The target is an anti-sigma factor antagonist, possibly a single domain of the full protein. Its sequence is: MSFRVQREGPRVQLSGTVEHASAVAAREALVRALDGLSGEVVLELSGLESASSVSISVLLRVMAEADRRKLELRLESMPRRLFEMARVSGLDSILPIESLSG

The binding site spans helices, strands and loops, and mixes charged side chains with nonpolar patches and exposed backbone. The binder is a nanobody of 119 residues, with the starting sequence: QVQLVESGGGLVQAGGSLRLSCAASGSFSRIYYQGWYRQAPGKQRELVATIGIFGSTNYADSVKGRFTISRDNAKNTVYLQMNSLKPEDTAVYYCRHRIKVDGLAKDYWGQGTQVTVSS

A model of the two together, with the target as the first chain:
């Protein structure tokens, strides 16, 4: 049910579960977390428990918004199950994944 | 392995133009970001211009209106058109590509090309 977005400087952590019902809220929270940032932004994902197409869709939308804001988004510690879900769809080739977790 | 090769630098008089090129070669699956950075003697390397995966561009304030970044995705090449050059643009220019290699995004840097702008 619940997700959490926490920001410390240019690092944004997404944790918990993103489902169909919470996808819009998660996307909006992540987009708000980009406010006032410049340069590189790290989205840290080790605490993200959901491995679904919804989670991937949210990440892609945040990536597009970061690009519009001229931010360089980097994805850190992507859970392996989520990475494998993206790979089945070919979407891992689009996401700027720096490292995997777990 | 991935290699970046810059070209197009040199000596030019103030007010002149140069076009830098940077081609990526080797085995890779996607380029996420490309950019140009420069380093003058005694200074830290600074961003000049970048272009993101979806095409948005970013420029240092000191070069806006004079420099244009562009790319040719078929050739894996990024360009920097530098117009209205000033002596303060004198520096070594480095290209950067952030590229997916072995499933993960990594930074690659060129060896640098000298740009010298004389009065």
């Amino acid at each position: 049910m619940s997700f959490r977005v926490q920001r410390e400087g240019p690092r944004v952590q997404l944790s918990g579960t993103v489902e169909h019902a919470s996808a819009v809220a998660a996307r909006e929270a992540l987009v708000r977390a980009l406010d006032g940032l410049s340069g590189e932004v790290v989205l840290e994902l080790s605490g993200l428990e959901s491995a679904s197409s919804v989670s991937i869709s949210v990440l892609l939308r945040v990536m597009a918004e970061a690009d519009r804001r001229k931010l360089e988004l980097r994805l850190e510690s992507m859970p392996r199950r989520l990475f494998e879900m993206a790979r089945v769809s070919g979407l891992d080739s689009i996401l700027p994944i720096e490292s995997l977790s777990g | 392995q991935v290699q970046l090769v810059e070209s197009g630098g040199g000596l030019v008089q103030a007010g002149g133009s140069l076009r830098l090129s940077c081609a990526a070669s080797g085995s890779f699956s996607r380029i996420y970001y490309q950019g140009w950075y420069r380093q003058a003697p005694g200074k830290q390397r600074e961003l000049v211009a970048t272009i993101g995966i979806f095409g948005s561009t970013n420029y240092a304030d000191s070069v806006k209106g004079r420099f244009t970044i562009s790319r040719d995705n078929a050739k894996n090449t990024v360009y920097l058109q530098m117009n209205s050059l000033k002596p303060e643009d004198t520096a070594v220019y480095y290209c950067r590509h952030r590229i997916k290699v072995d499933g993960l995004a990594k930074d690659y840097w060129g060896q640098g090309t000298q740009v010298t702008v004389s009065s």

Residues are numbered sequentially along each chain, not by an antibody scheme. All structures and effects on binding described here come from a computational model's assessment of the interface, and none is measured. Each variant carries one or more replacements in the binder and is compared with the baseline, the best design up to that point.

In silico, Y32S in CDR1 should lower affinity for the target. The binder's Y32 lies against target I94, L95 and P96 and hydrogen-bonds to the backbone of S93 and L95, whereas serine makes no lasting contact. The salt bridge from binder R96 to target E40 also disappears. A small polar side chain is probably a poor match for this largely nonpolar patch. The starting design remains the baseline.

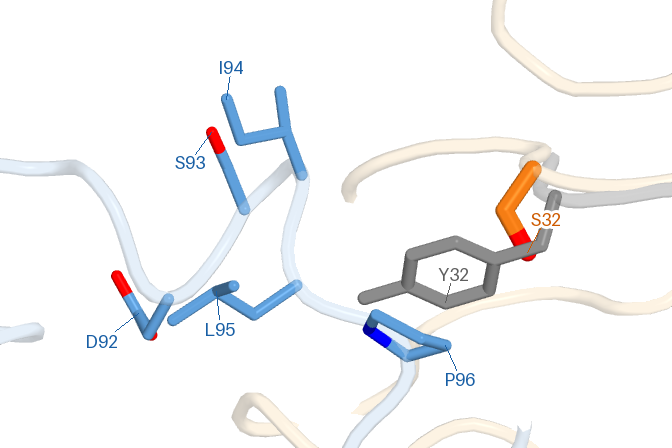
Y32S beside target residues D92 to P96, with the old side chain in gray, the new one in orange and the target's residues in blue. Only one of the repeated predictions is pictured each time, with dashes for its possible hydrogen bonds; the text follows the consensus of the predictions, so the two can differ.

When G52S is applied in CDR2, predicted binding to the target strengthens. Glycine only grazes the helical target residue D67, while the serine hydroxyl forms a hydrogen bond with it. A short donor suits a nearby carboxylate, and the new bond plausibly outweighs the packing that binder I53 and F54 lose against target M63 and A64. Binder L104 also gains contact with target L100. G52S enters the baseline.

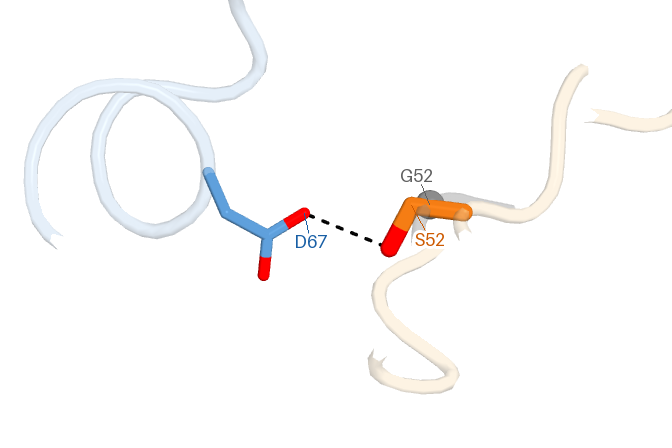
G52S with target residue D67.

In the model, I53E in CDR2 renders the binder no more or less sticky toward the target. Isoleucine and glutamate both make only marginal contact with target M63, which may be why a charge is tolerated here. The salt bridge from binder K100 to target D92 is lost without evident cost. The baseline keeps I53.

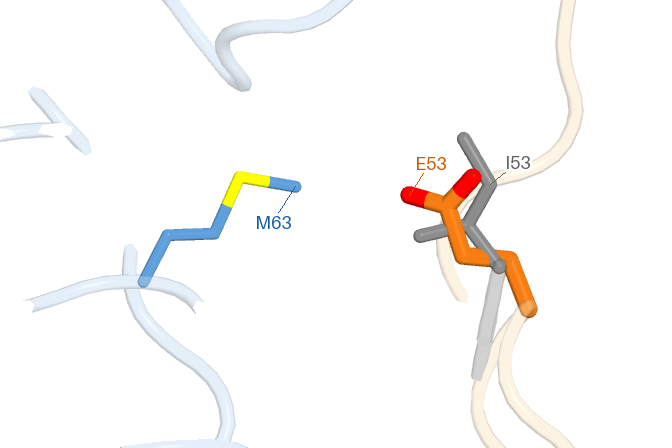
I53E with target residue M63.

Together, Y33G in CDR1 and the reversion S52G should lower predicted affinity sharply. Binder Y33 rests on target E72 and hydrogen-bonds to the backbone of L71, and glycine does neither. The reversion removes the hydrogen bond to target D67. Position 52 probably accounts for part of the decline, since serine has already outperformed glycine there, but the share due to Y33G is not isolated. Neither replacement is kept.

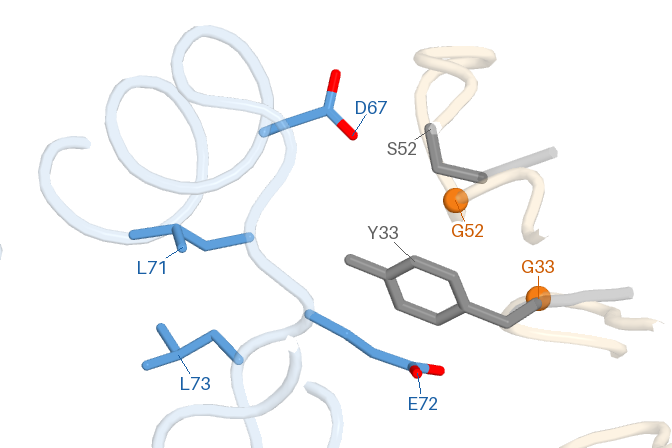
Y33G and S52G with target residues D67, L71, E72 and L73.

When Y32Q and S52K are applied together, predicted binding weakens greatly. The model cannot place this binder on the target with confidence, so no new contacts can be described. Glutamine brings a polar group to the position facing target I94 to P96, and lysine, although opposite in charge to target D67, may be too long for the space serine occupies. Either could be responsible, and the baseline stands.

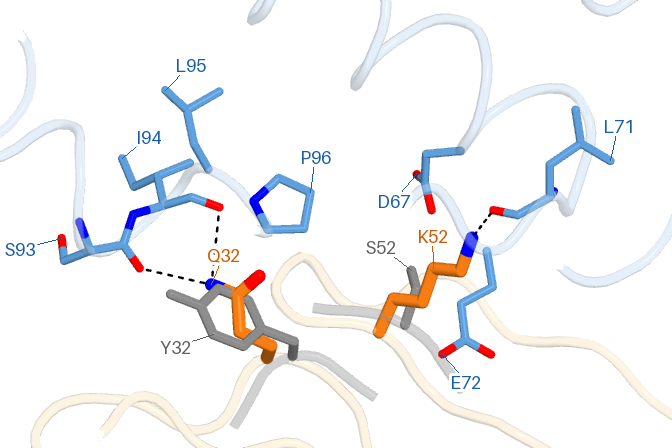
Y32Q and S52K with target residues D67, L71, E72 and S93 to P96.

S56W in CDR2 is predicted to make the binder much less sticky toward the target. In the baseline, S56 hydrogen-bonds to target K70. Tryptophan gives up that bond and instead lies against and hydrogen-bonds to target D67, while the binder's K100 loses its salt bridge to target D92. The new contacts evidently do not compensate, perhaps because a bulky ring disturbs how CDR2 sits on this charged surface. S56 is retained.

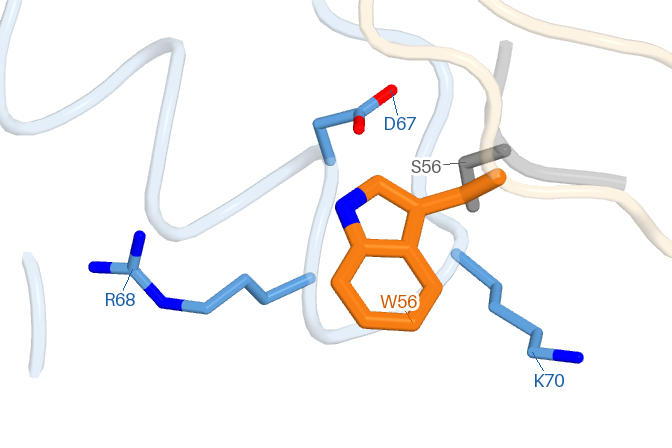
S56W with target residues D67, R68 and K70.

In silico, L104E in CDR3 should reduce affinity substantially. Leucine nestles against target I97 and L100, whereas glutamate merely brushes target E98. The likely cost is the loss of hydrophobic packing, possibly compounded by placing a negative charge near an acidic residue. The baseline keeps L104.

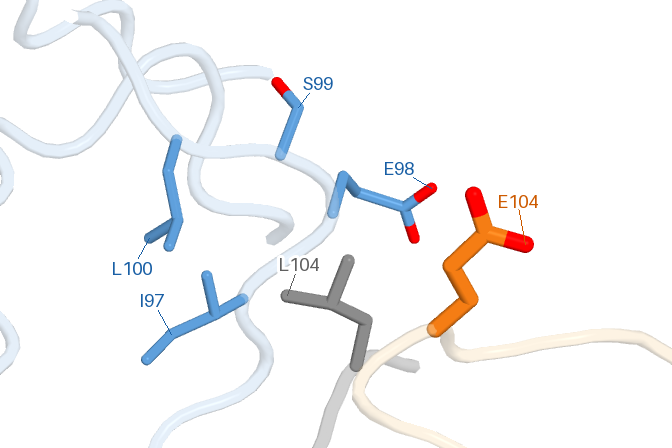
L104E with target residues I97, E98, S99 and L100.

With S56Y applied, the modelled interaction weakens markedly. Tyrosine leans on target D67 and R68 in place of serine's hydrogen bond to K70, and binder R96 loses its salt bridge to target E40. Tryptophan and tyrosine thus fare alike, which suggests that this position favors a small side chain bonded to K70 over added aromatic surface. The replacement is discarded.

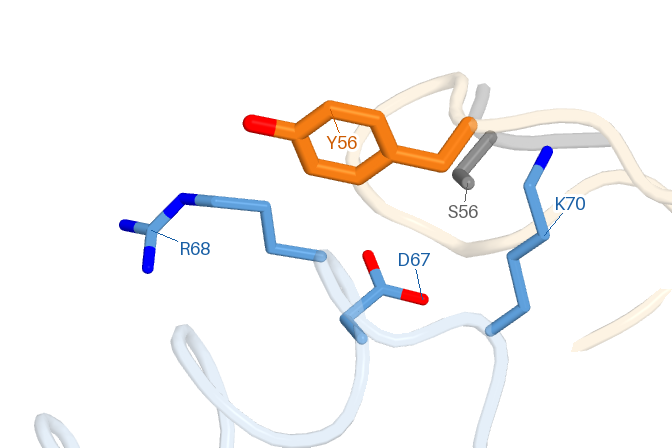
S56Y with target residues D67, R68 and K70.

Y32V is predicted to leave the binder about as sticky as before. Valine has only slight contact with target S93, and it loses tyrosine's backbone hydrogen bonds and its packing on I94, L95 and P96. The contacts do not explain why this is tolerated when serine was not. Valine's nonpolar character may help, although the two were tested on different baselines. Y32 stays in the baseline.

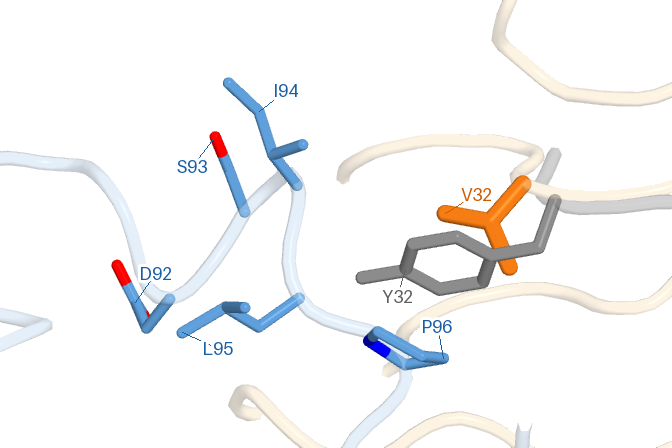
Y32V with target residues D92 to P96.

In silico, F54L in CDR2 combined with L104Y should lower affinity. Leucine at position 54 preserves phenylalanine's packing on target M63 and D67. Tyrosine at 104, however, only skims target I97, E98 and L100, where leucine sat snugly against I97 and L100. The contacts point to position 104 as the likelier cause, though this variant alone cannot separate the two. Neither is carried forward.

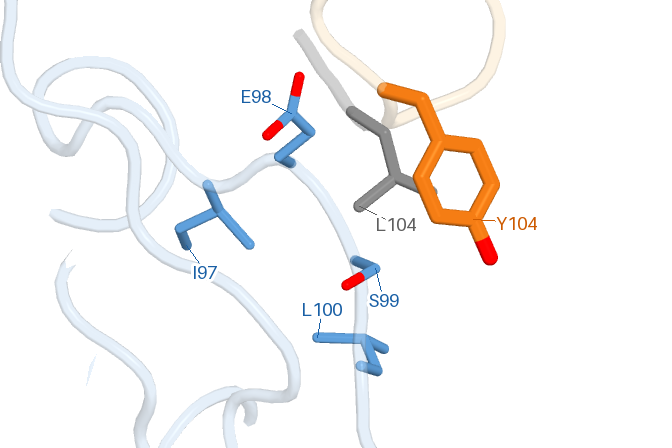
L104Y with target residues I97, E98, S99 and L100.

When G103D is applied in CDR3, binding is expected to strengthen. Glycine scarcely reaches target F83, while aspartate packs against it and forms a salt bridge with R87 on the target's helical surface. That pairing appears to outweigh both the proximity of the like-charged target D92 and the loss of the salt bridge between binder D107 and target R74. G103D joins G52S in the baseline.

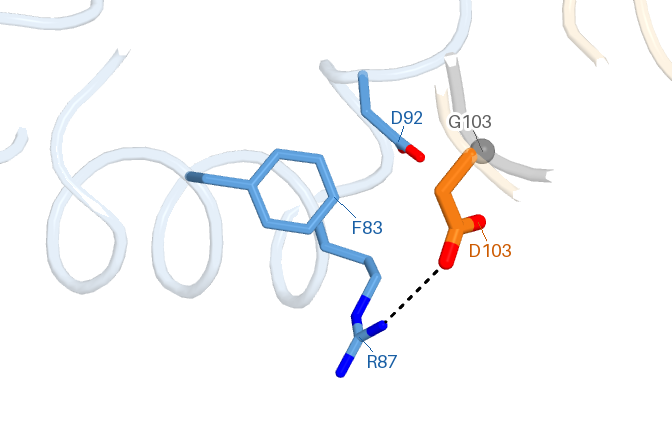
G103D with target residues F83, R87 and D92.

In the model, Y33D together with R96N in CDR3 renders the binder far less sticky. Binder Y33 packs on target E72, and binder R96 forms salt bridges with target E40 and E72. Neither new residue holds a stable contact. The pair removes a positive charge from this acidic part of the target and adds a negative one, a plausible reason for the decline, though the individual effects are unresolved. The baseline is unchanged.

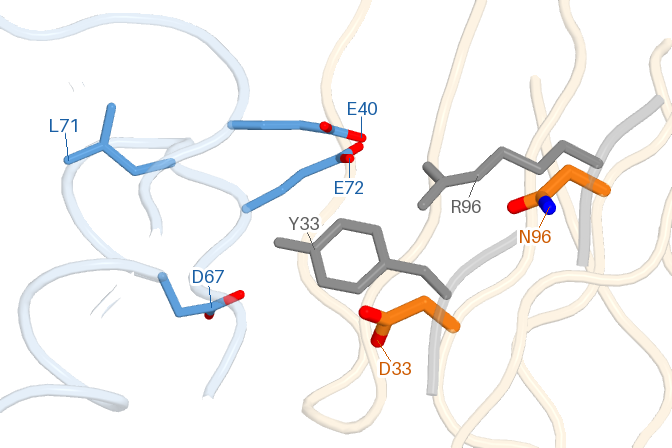
Y33D and R96N with target residues E40, D67, L71 and E72.

In silico, Y32F combined with R98K in CDR3 should raise affinity. Phenylalanine lacks the hydrogen bond that tyrosine makes to the backbone of target D92 in this baseline, but it keeps the packing on I94, L95 and P96 and extends it to S93. Lysine preserves arginine's salt bridges to target E72 and E98 and no longer presses against the like-charged R74, although it remains close. Binder K100 also gains a hydrogen bond to target S93. Better nonpolar packing or less crowding of positive charges could explain the gain, and neither replacement can be credited alone. Both enter the baseline.

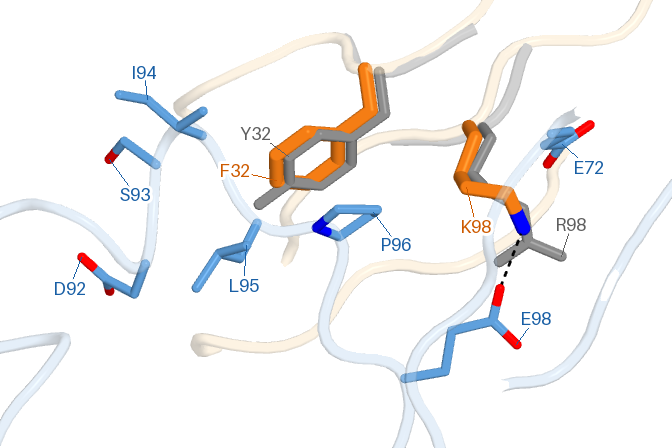
Y32F and R98K with target residues E72, D92 to P96 and E98.

When S56Y and K98L are applied together, predicted binding falls steeply. Tyrosine again trades the hydrogen bond to target K70 for packing on D67 and R68. Leucine at binder position 98 contacts target R74 but cannot form lysine's salt bridges with E72 and E98. Because S56Y alone already caused a large predicted loss, the cost of removing this charge remains uncertain. Neither replacement is adopted.

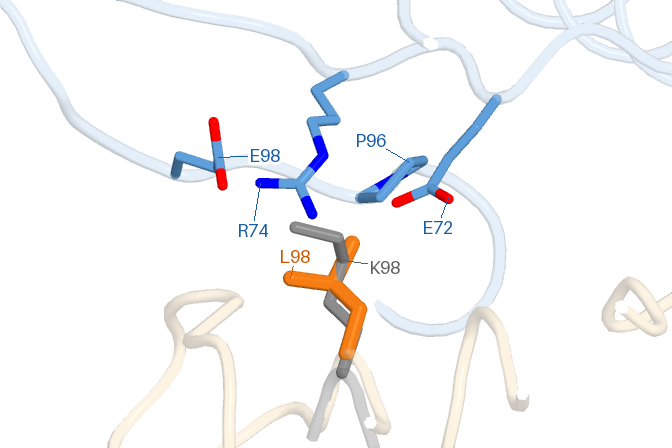
K98L with target residues E72, R74, P96 and E98.

F54L on its own is predicted to make the binder neither more nor less sticky. Leucine covers target M63 and D67 as phenylalanine does, so an aromatic ring seems unnecessary here. This supports L104Y as the source of the earlier decline with the F54L and L104Y pair, although the baseline has since changed. F54 is retained.

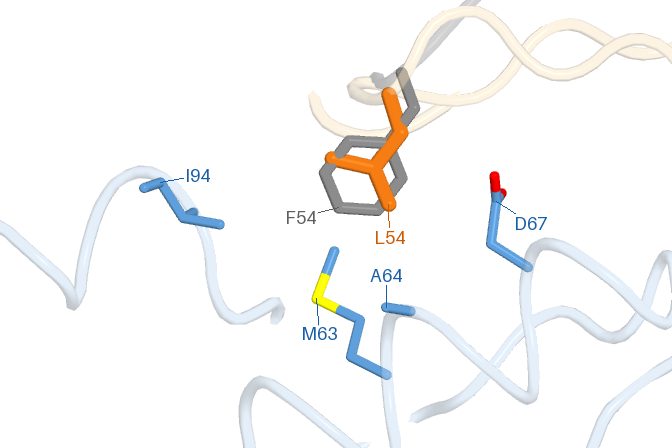
F54L with target residues M63, A64, D67 and I94.

In silico, Y33F should not appreciably alter affinity. Both rings rest on target E72, and no other contact changes, suggesting that the hydroxyl contributes little in this baseline. Y33 is retained.

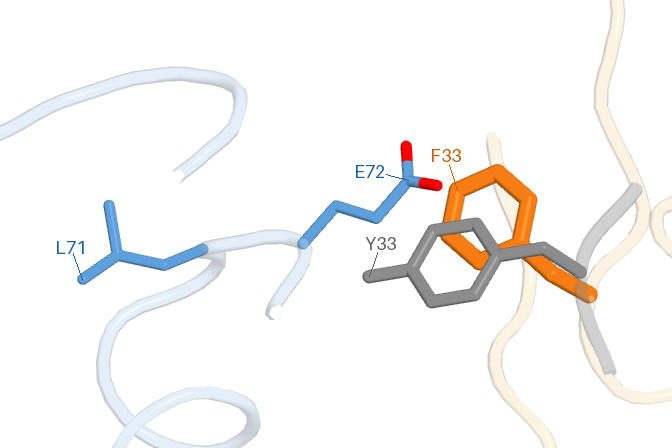
Y33F with target residues L71 and E72.

The best design overall carries Y32F, G52S, R98K and G103D. It is predicted to bind much better than the starting design, and its interface is modelled with confidence. Its sequence is: QVQLVESGGGLVQAGGSLRLSCAASGSFSRIFYQGWYRQAPGKQRELVATISIFGSTNYADSVKGRFTISRDNAKNTVYLQMNSLKPEDTAVYYCRHKIKVDDLAKDYWGQGTQVTVSS

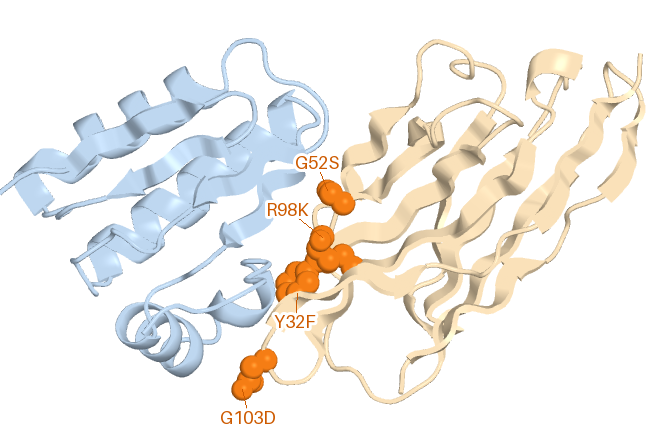
The whole final complex, with the target in pale blue, the binder in pale orange and the side chains that differ from the start as orange spheres.

The predictions favor a binder that covers the target's nonpolar stretch from I94 to L100 and complements the charges around it. Binder position 32 suits a nonpolar residue, with phenylalanine in the best design and valine tolerated. Position 104 favors leucine against target I97 and L100, next to the backbone hydrogen bond between binder A105 and target I97. In CDR2, serines at 52 and 56 supply hydrogen bonds to target D67 and K70, position 54 accepts phenylalanine or leucine against M63, and position 53 tolerates a charge. Aspartate at 103 is favored opposite target R87. The best design also keeps tyrosine at 33 on target E72, where phenylalanine serves equally, and positive residues at 96 and 98 facing target E40, E72 and E98, though those charges were removed only alongside other replacements.

The predictions disfavor large aromatics at binder position 56, serine at 32, and glutamate or probably tyrosine at 104. On the weaker evidence of combined replacements, they also argue against glutamine at 32, lysine at 52, and removing the ring at 33 or the positive charge at 96.